A designed minibinder against a bacterial DUF523 domain-containing protein

The surface covered by the binder was made up of helical segments and a connecting loop of a bacterial DUF523 domain-containing protein. It combined exposed leucines and a tyrosine with charged side chains and accessible backbone. The starting design, an 85-residue minibinder, laid its first helix along this surface. All structures and effects on binding described here came from computation, and none from experiment.

Target sequence: MYLVSACLLGLKTRFDGSKAALSGATTVPLEELIPVCPEQLGGLSTPRLPSEIQGGRGEDVLKGTAPVLNSAGEDVTGYFLQGAEAVLYLAGLYKVKAAYLKDGSPSCGSCYTYDGTFSGRRFPGGTGVTAALLRKNGIPVFNEHDLFFRCSAADTKSRRKIT

Starting binder sequence: GFHLYFPRNRKLIMANRKANKKLRKKGVSKKKRDKLADETLEEFDKRIKKAKKEKGGELTEEEYDEIYQEVKKELIKKAEKLANQ

Backbone model:
Amino acid sequence: MYLVSACLLGLKTRFDGSKAALSGATTVPLEELIPVCPEQLGGLSTPRLPSEIQGGRGEDVLKGTAPVLNSAGEDVTGYFLQGAEAVLYLAGLYKVKAAYLKDGSPSCGSCYTYDGTFSGRRFPGGTGVTAALLRKNGIPVFNEHDLFFRCSAADTKSRRKIT
Amino acid sequence: GFHLYFPRNRKLIMANRKANKKLRKKGVSKKKRDKLADETLEEFDKRIKKAKKEKGGELTEEEYDEIYQEVKKELIKKAEKLANQ
Repeated sequence: MYLVSACLLGLKTRFDGSKAALSGATTVPLEELIPVCPEQLGGLSTPRLPSEIQGGRGEDVLKGTAPVLNSAGEDVTGYFLQGAEAVLYLAGLYKVKAAYLKDGSPSCGSCYTYDGTFSGRRFPGGTGVTAALLRKNGIPVFNEHDLFFRCSAADTKSRRKIT
Repeated sequence: GFHLYFPRNRKLIMANRKANKKLRKKGVSKKKRDKLADETLEEFDKRIKKAKKEKGGELTEEEYDEIYQEVKKELIKKAEKLANQ
């Protein structure tokens, strides 16, 4: 069993009510995927204001040395912590082997997050709060590029459509 | 294999956040603030492990809260001393 960000499977769970699903086959059978949205599990609505970690990464949020703010300046750190705990609980309950989480997310980012300025500037090596908690507990975290086979103009391999 | 883990430290993380914000406004260095935050969480984990061992089982919500309140009081005292240096 594996965790997956719900938006990557076509659920409309992103902050703006959009999805992030890519077309094509997954590298993991769909029946082994457990969809989660840490921000919704933490009690945040959809739609909601976008959020960014301030002056750090998810590991710093887990220590209490960096907050998560939304674009209106409201402190949403507690919601992010509660969502991360819920996802870790599910990871234990289902004995998950790894997670495939949406990169760039302040909850789910594994290779980058945004830098806290709400300017679209990336923080390479930044981690989301849920991604950091899972990794701290020995659960590998990958992103959408590890879940879906890439399709390029030069690469026309067969793919299974996710609906 | 994985153990079911449900962290009992979220309140203490939020207490660390409050202390860290106050210390930052007082000009305390990031290195000192991070050290206090880490030590506080480590002390909580130590006391939880010790209490589970002495009881021979899982703690109640009240027992978790008692340990949290003890560690939080110590955090506040240490933060006040650090802010006044």

At the outset, binder Phe6 rested on target Tyr89, and binder Arg10 formed a salt bridge with target Glu85. Binder Ile13 lay against target Leu62 and Leu81, while binder Asn16, Arg17 and Asn20 followed target residues Lys63 to Pro67. From the binder's second helix, Asp38 and Leu41 reached target Lys63. Each variant was made from the best design so far and compared with it, and every replacement was in the binder.

Changing asparagine 9 to arginine, in the first helix, was predicted to be advantageous. The asparagine had made no steady contact, and the arginine lay near target Lys136, a pairing of like charges that would ordinarily be unfavorable. Binder Phe2 gained packing on target Glu85, but binder Pro7, Met14 and Asp38 each lost some packing. These contacts did not explain the improvement. Arg9 was carried forward.

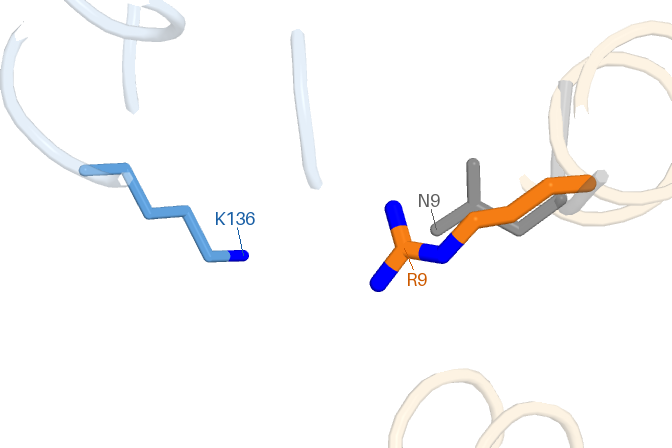
Asparagine 9 to arginine beside target Lys136, with the old side chain in gray, the new one in orange and the target in blue. Here and below, any dashes link polar atoms that lie close in one sampled model; the text goes by what most predictions agree on, which may be fewer bonds.

Arginine 9 to aspartate, together with lysine 30 to leucine in the second helix, was predicted to be severely damaging. An acid might have seemed a better neighbor for target Lys136, but Asp9 found no steady partner, and position 30 had none before or after. Binder Phe2 and Arg10 lost their packing on target Glu85, and binder Asp34 paired with target Lys63 while approaching the like-charged target Asp60. The effect may have been indirect and could not be assigned to either replacement.

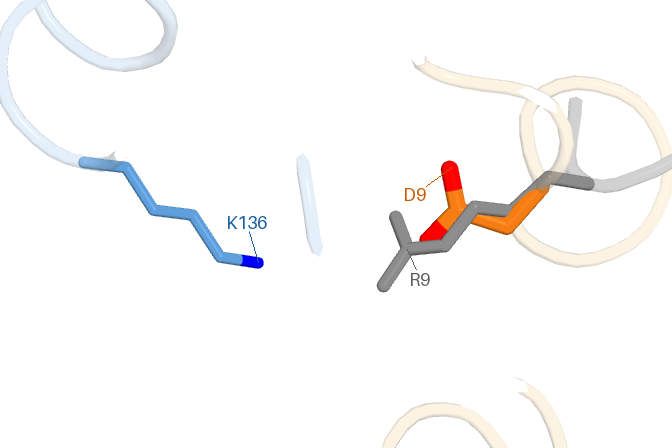
Arginine 9 to aspartate, with target Lys136.

The pairing of phenylalanine 6 to glutamine with valine 71 to threonine was predicted to be tolerated, leaving the design about level. Gln6 lay against target Glu85, as the phenylalanine by then did, which suggested that this contact did not require an aromatic ring. Position 71, in the third helix, made no steady contact in either form. Neither replacement was kept.

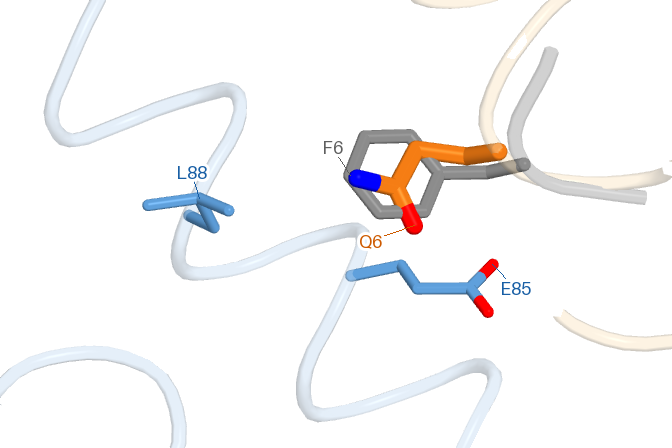
Phenylalanine 6 to glutamine, with target Glu85 and Leu88.

Phenylalanine 6 to methionine combined with asparagine 20 to phenylalanine was predicted to be advantageous. Both first-helix positions kept their partners, target Glu85 for Met6 and target Thr65 for Phe20. A flexible methionine may have fitted the glutamate's carbon chain better, or a nonpolar ring may have covered the threonine's methyl group more fully, but the variant did not separate these possibilities. It became the best design so far.

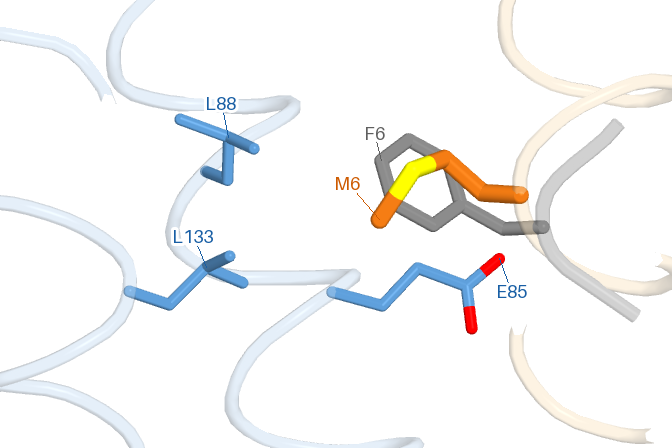
Phenylalanine 6 to methionine, with target Glu85, Leu88 and Leu133.

A variant carrying phenylalanine 2 to isoleucine and proline 7 to valine was predicted to be damaging. Phe2 had spanned target Leu88 and Tyr89, whereas the smaller isoleucine reached only the tyrosine. Binder His3 also lost Tyr89, although binder Met6 picked up Leu88. Position 7 merely grazed target Glu85 in both forms. Poorer coverage of the nonpolar patch was a plausible cause, though the loss of proline could also have altered the backbone.

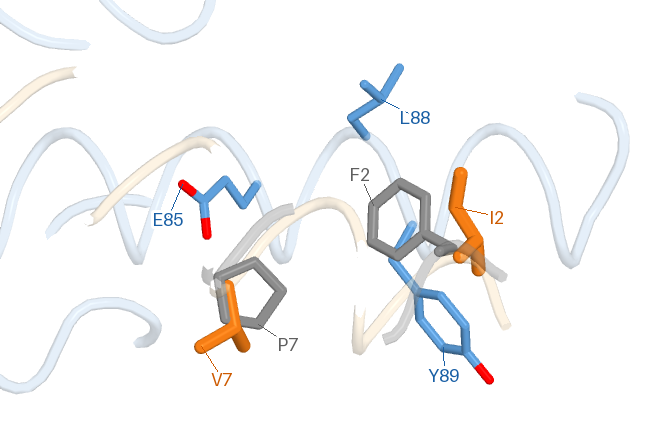
Phenylalanine 2 to isoleucine and proline 7 to valine, with target Glu85, Leu88 and Tyr89.

Isoleucine 76 to leucine was predicted to be tolerated, with essentially no change. This third-helix position had no steady contact with the target before or after, and the two side chains are similar in size and hydrophobicity. Isoleucine was retained.

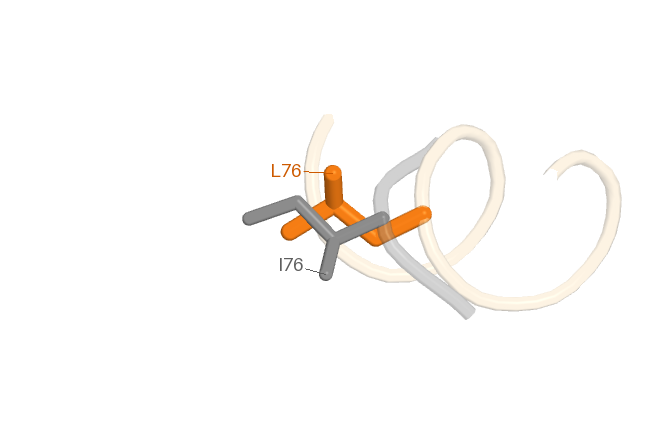
Isoleucine 76 to leucine, with no target residue near enough to be drawn.

For phenylalanine 20 to valine, the predicted effect was neutral. Valine rested on target Thr65 just as the ring had, so a small nonpolar group appeared sufficient there. Any earlier contribution from position 20 was therefore unlikely to have depended on aromatic character. Phe20 stayed in place.

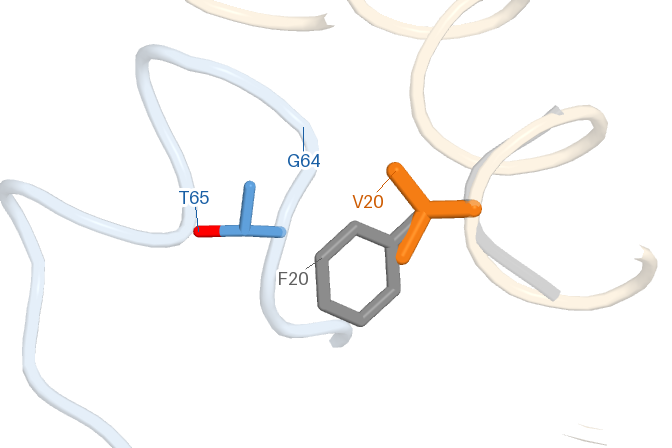
Phenylalanine 20 to valine, with target Gly64 and Thr65.

Returning methionine 6 to phenylalanine while changing leucine 41 to alanine was predicted to be strongly damaging. Phe6 kept target Glu85 and added target Leu88, but Ala41 no longer reached target Lys63, and binder Met14 lost target Thr77. A leucine can lie along the long carbon chain of a lysine in a way that alanine cannot. Losing that support from the second helix may have mattered, although the reversion at position 6 could have shared the responsibility.

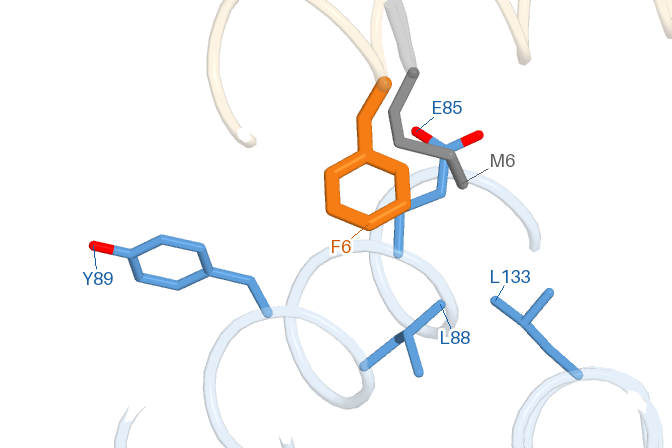
Methionine 6 to phenylalanine, with target Glu85, Leu88, Tyr89 and Leu133.

Isoleucine 13 to tryptophan with asparagine 16 to isoleucine was predicted to be severely damaging, and the complex could not be modelled with confidence. Ile13 had fitted against target Leu62 and Leu81, and Asn16 had formed a hydrogen bond to the backbone of target Lys63. Tryptophan may have been too bulky for the site, and an isoleucine side chain cannot form hydrogen bonds. Either could have unseated the helix.

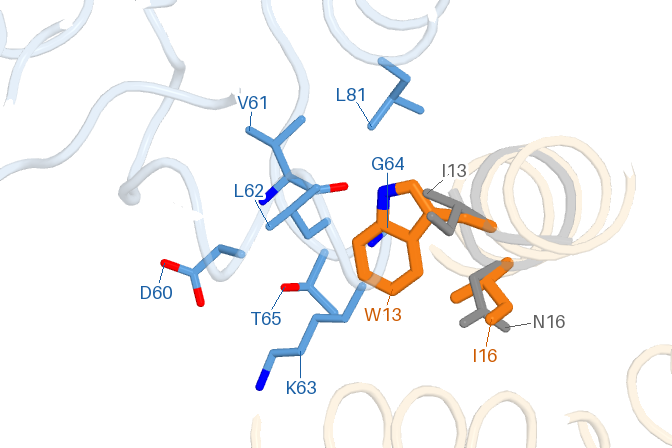
Isoleucine 13 to tryptophan and asparagine 16 to isoleucine, overlaid on the earlier design's pose, with target Asp60 to Thr65 and Leu81.

Two replacements made together, arginine 10 to histidine and leucine 41 to histidine, were predicted to be damaging. His10 kept target Leu81 and lay against target Glu85, but lost target Gln82 and exchanged the salt bridge for a hydrogen bond. His41 still lay on target Lys63 and added a hydrogen bond to its backbone. Binder Arg9 bonded to the backbone of target Leu62, while binder Met14 lost target Thr77. The new hydrogen bonds apparently did not compensate, perhaps because a short, mostly uncharged histidine was a poor substitute for arginine.

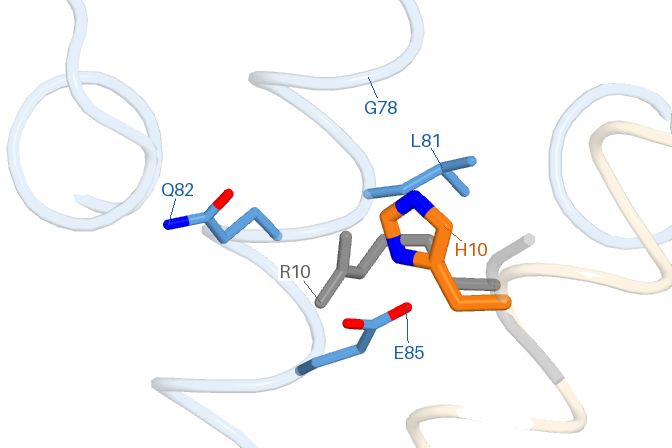
Arginine 10 to histidine, with target Gly78, Leu81, Gln82 and Glu85.

On its own, arginine 17 to leucine was predicted to be advantageous. In the best design so far, the arginine had lain on target Gly64 and Pro67. Leucine kept both, extended to target Ala66 and Thr77, and allowed a backbone-to-backbone hydrogen bond with Gly64. Binder Asn16 also settled on Gly64, and binder Lys21 met target Pro67 and formed a salt bridge with target Asp75. A compact hydrophobic side chain seemed to suit these small, uncharged residues, leaving the neighboring lysine to supply the charge. Leu17 was carried forward.

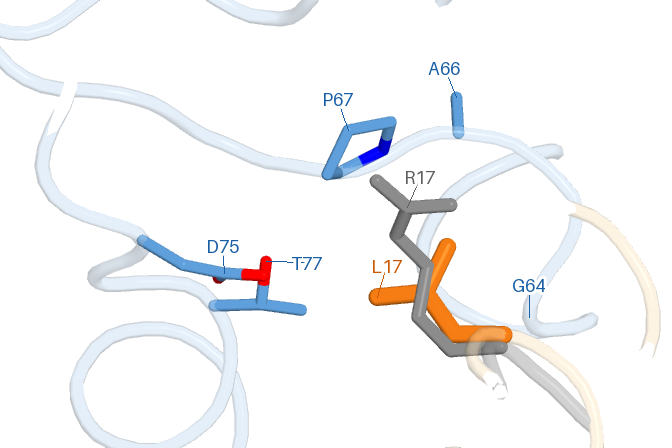
Arginine 17 to leucine, with target Gly64, Ala66, Pro67, Asp75 and Thr77.

When leucine 17 to lysine was combined with alanine 37 to leucine, the result was predicted to be severely damaging, and no reliable pose emerged. Lysine put a charge where leucine had nestled against the target loop. Ala37, in the second helix, had only brushed target Lys63 and Thr65, so a leucine may have lacked room. Since arginine at position 17 had been compatible with a bound pose, charge alone was an incomplete explanation.

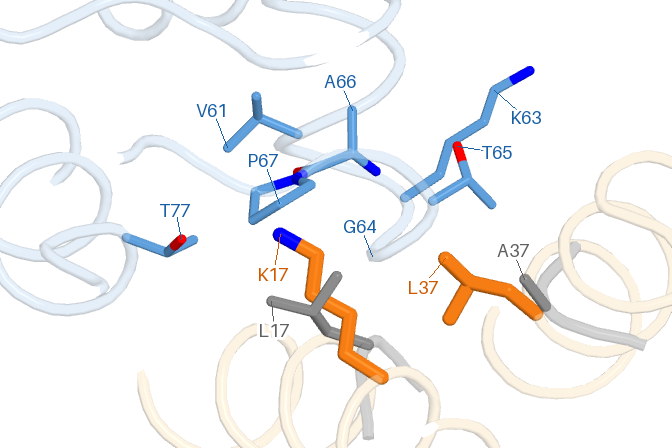
Leucine 17 to lysine and alanine 37 to leucine, overlaid on the earlier design's pose, with target Val61, Lys63 to Pro67 and Thr77.

Methionine 6 to histidine plus arginine 10 to alanine was predicted to be highly damaging. His6 lost steady contact with target Glu85. Ala10 gave up the salt bridge to that residue and the packing on target Gln82, and hardly reached target Leu81. Binder Phe2 and His3 left target Tyr89, with Phe2 moving to target Ala91, Asn137 and Ile139. With both replaced positions detached from the glutamate, this end of the helix appeared to have slipped.

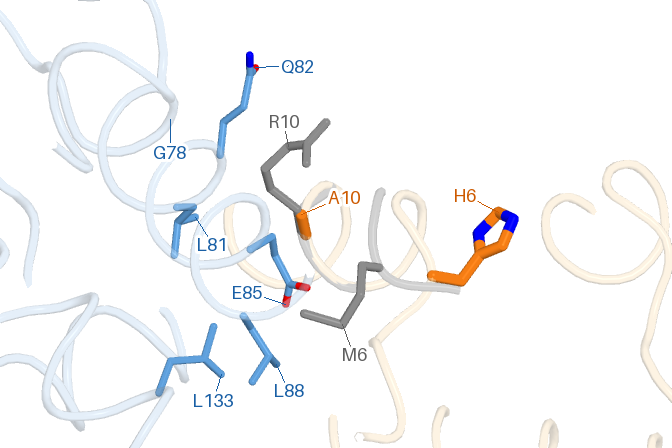
Methionine 6 to histidine and arginine 10 to alanine, with target Leu81, Gln82, Glu85 and Leu88 among the residues drawn.

The prediction for isoleucine 13 to glutamate with phenylalanine 20 to leucine was severely damaging, with no dependable placement of the binder. Phe20 had rested on target Thr65, where valine had served about equally well, so leucine seemed the less likely cause. Glutamate, by contrast, would have put a charge against target Leu62 and Leu81, where shedding its water would be costly.

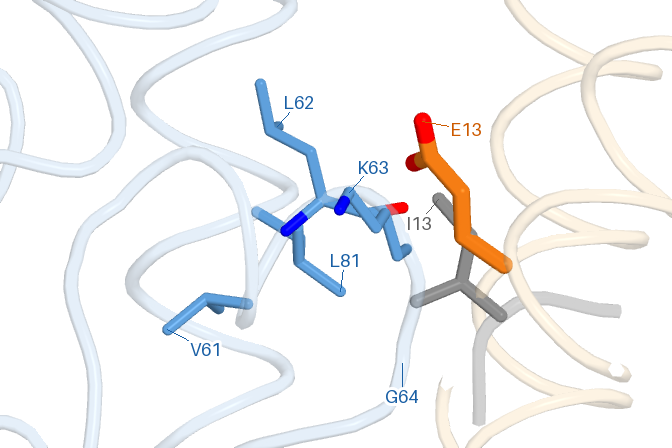
Isoleucine 13 to glutamate, with target Val61 to Gly64 and Leu81.

Arginine 10 to valine, accompanied by phenylalanine 20 to tyrosine, was predicted to be very damaging, and the pose was left uncertain. Valine lacks both the length that had carried arginine across target Leu81 and Gln82 and the charge that had paired with target Glu85. Tyrosine added only a hydroxyl to the ring beside target Thr65. Position 10 was thus the likelier cause, though it was not tested alone.

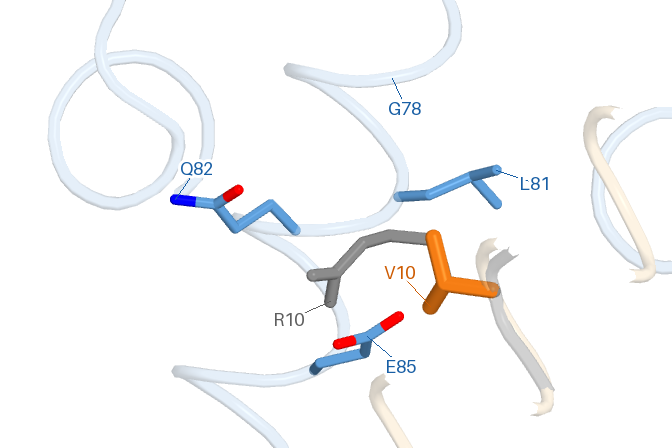
Arginine 10 to valine, overlaid on the earlier design's pose, with target Gly78, Leu81, Gln82 and Glu85.

Alanine 37 to glutamine was predicted to be strongly damaging by itself. Where alanine had only skimmed target Lys63 and Thr65, glutamine pressed on Thr65, and distant binder His3 lost target Tyr89. The longer side chain may have acted as a wedge that shifted the binder. This reading also fitted the earlier variant containing Leu37.

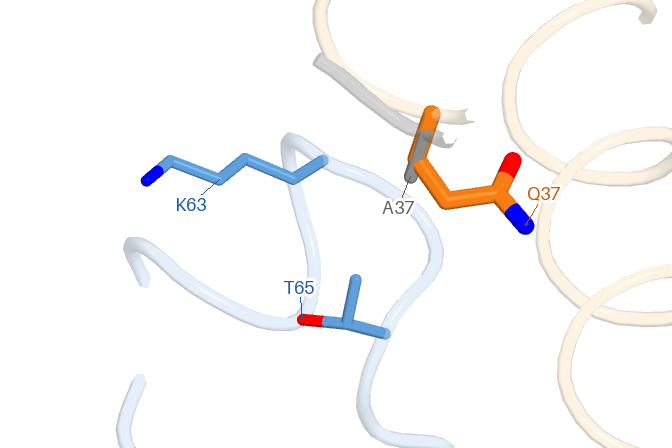
Alanine 37 to glutamine, with target Lys63 and Thr65.

Phenylalanine 2 to isoleucine with arginine 10 to phenylalanine was predicted to be severely damaging, and the binder adopted a different pose. Ile2 met target Leu30 instead of Leu88 and Tyr89. Phe10 lay among target Ala6, Leu11, Thr13, Pro35 and Val36, with no salt bridge to target Glu85. Removing both the aromatic contact and the charge pair may have left too little to specify the original site.

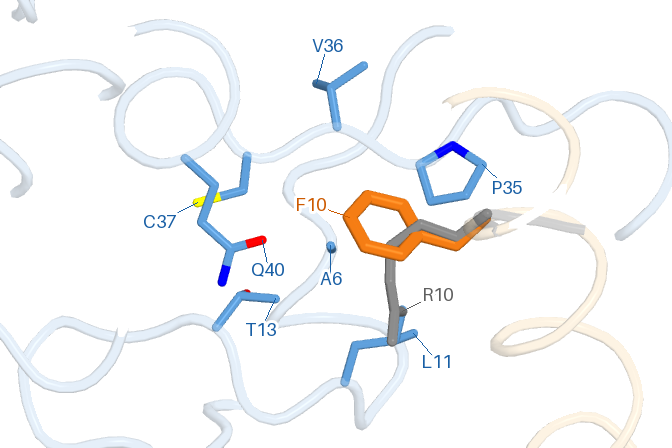
Arginine 10 to phenylalanine, with the old binder overlaid on the new pose and target Ala6, Leu11, Thr13, Pro35 and Val36 among the residues drawn.

The best design overall carried four replacements: phenylalanine 6 to methionine, asparagine 9 to arginine, arginine 17 to leucine and asparagine 20 to phenylalanine. It was predicted to be far better than the starting design, and its interface was modelled with confidence.

Final binder sequence: GFHLYMPRRRKLIMANLKAFKKLRKKGVSKKKRDKLADETLEEFDKRIKKAKKEKGGELTEEEYDEIYQEVKKELIKKAEKLANQ

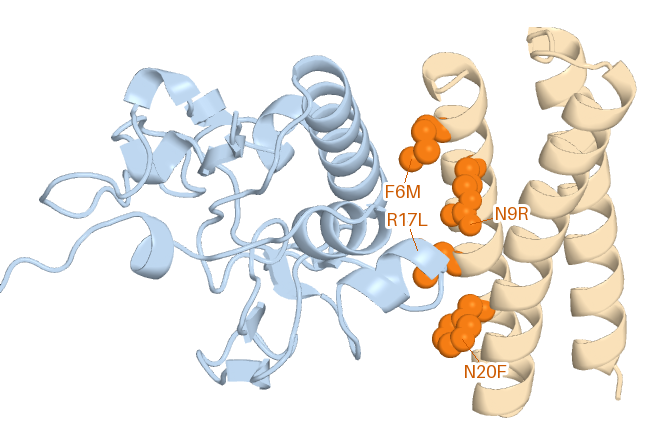
The final complex, with the target in pale blue, the binder in pale orange and the side chains that differ from the start as orange spheres.

Taken together, the predictions favored a helix with hydrophobic anchors and well-placed polar partners. The clearest single-position evidence supported leucine at binder position 17, against target Gly64, Ala66, Pro67 and Thr77, and a small residue at position 37. Arginine at position 9 also helped, for reasons that remained unclear. Combined replacements pointed to arginine at position 10 for target Glu85, a medium-sized hydrophobic residue at 13 for target Leu62 and Leu81, and phenylalanine at 2 for target Leu88 and Tyr89. More tentatively, they supported asparagine at 16 and leucine at 41 beside target Lys63. Methionine served at position 6, and either phenylalanine or valine at 20. The predictions argued against removing Arg10, placing bulk or charge at position 13, and enlarging Ala37, even where doing so added contact.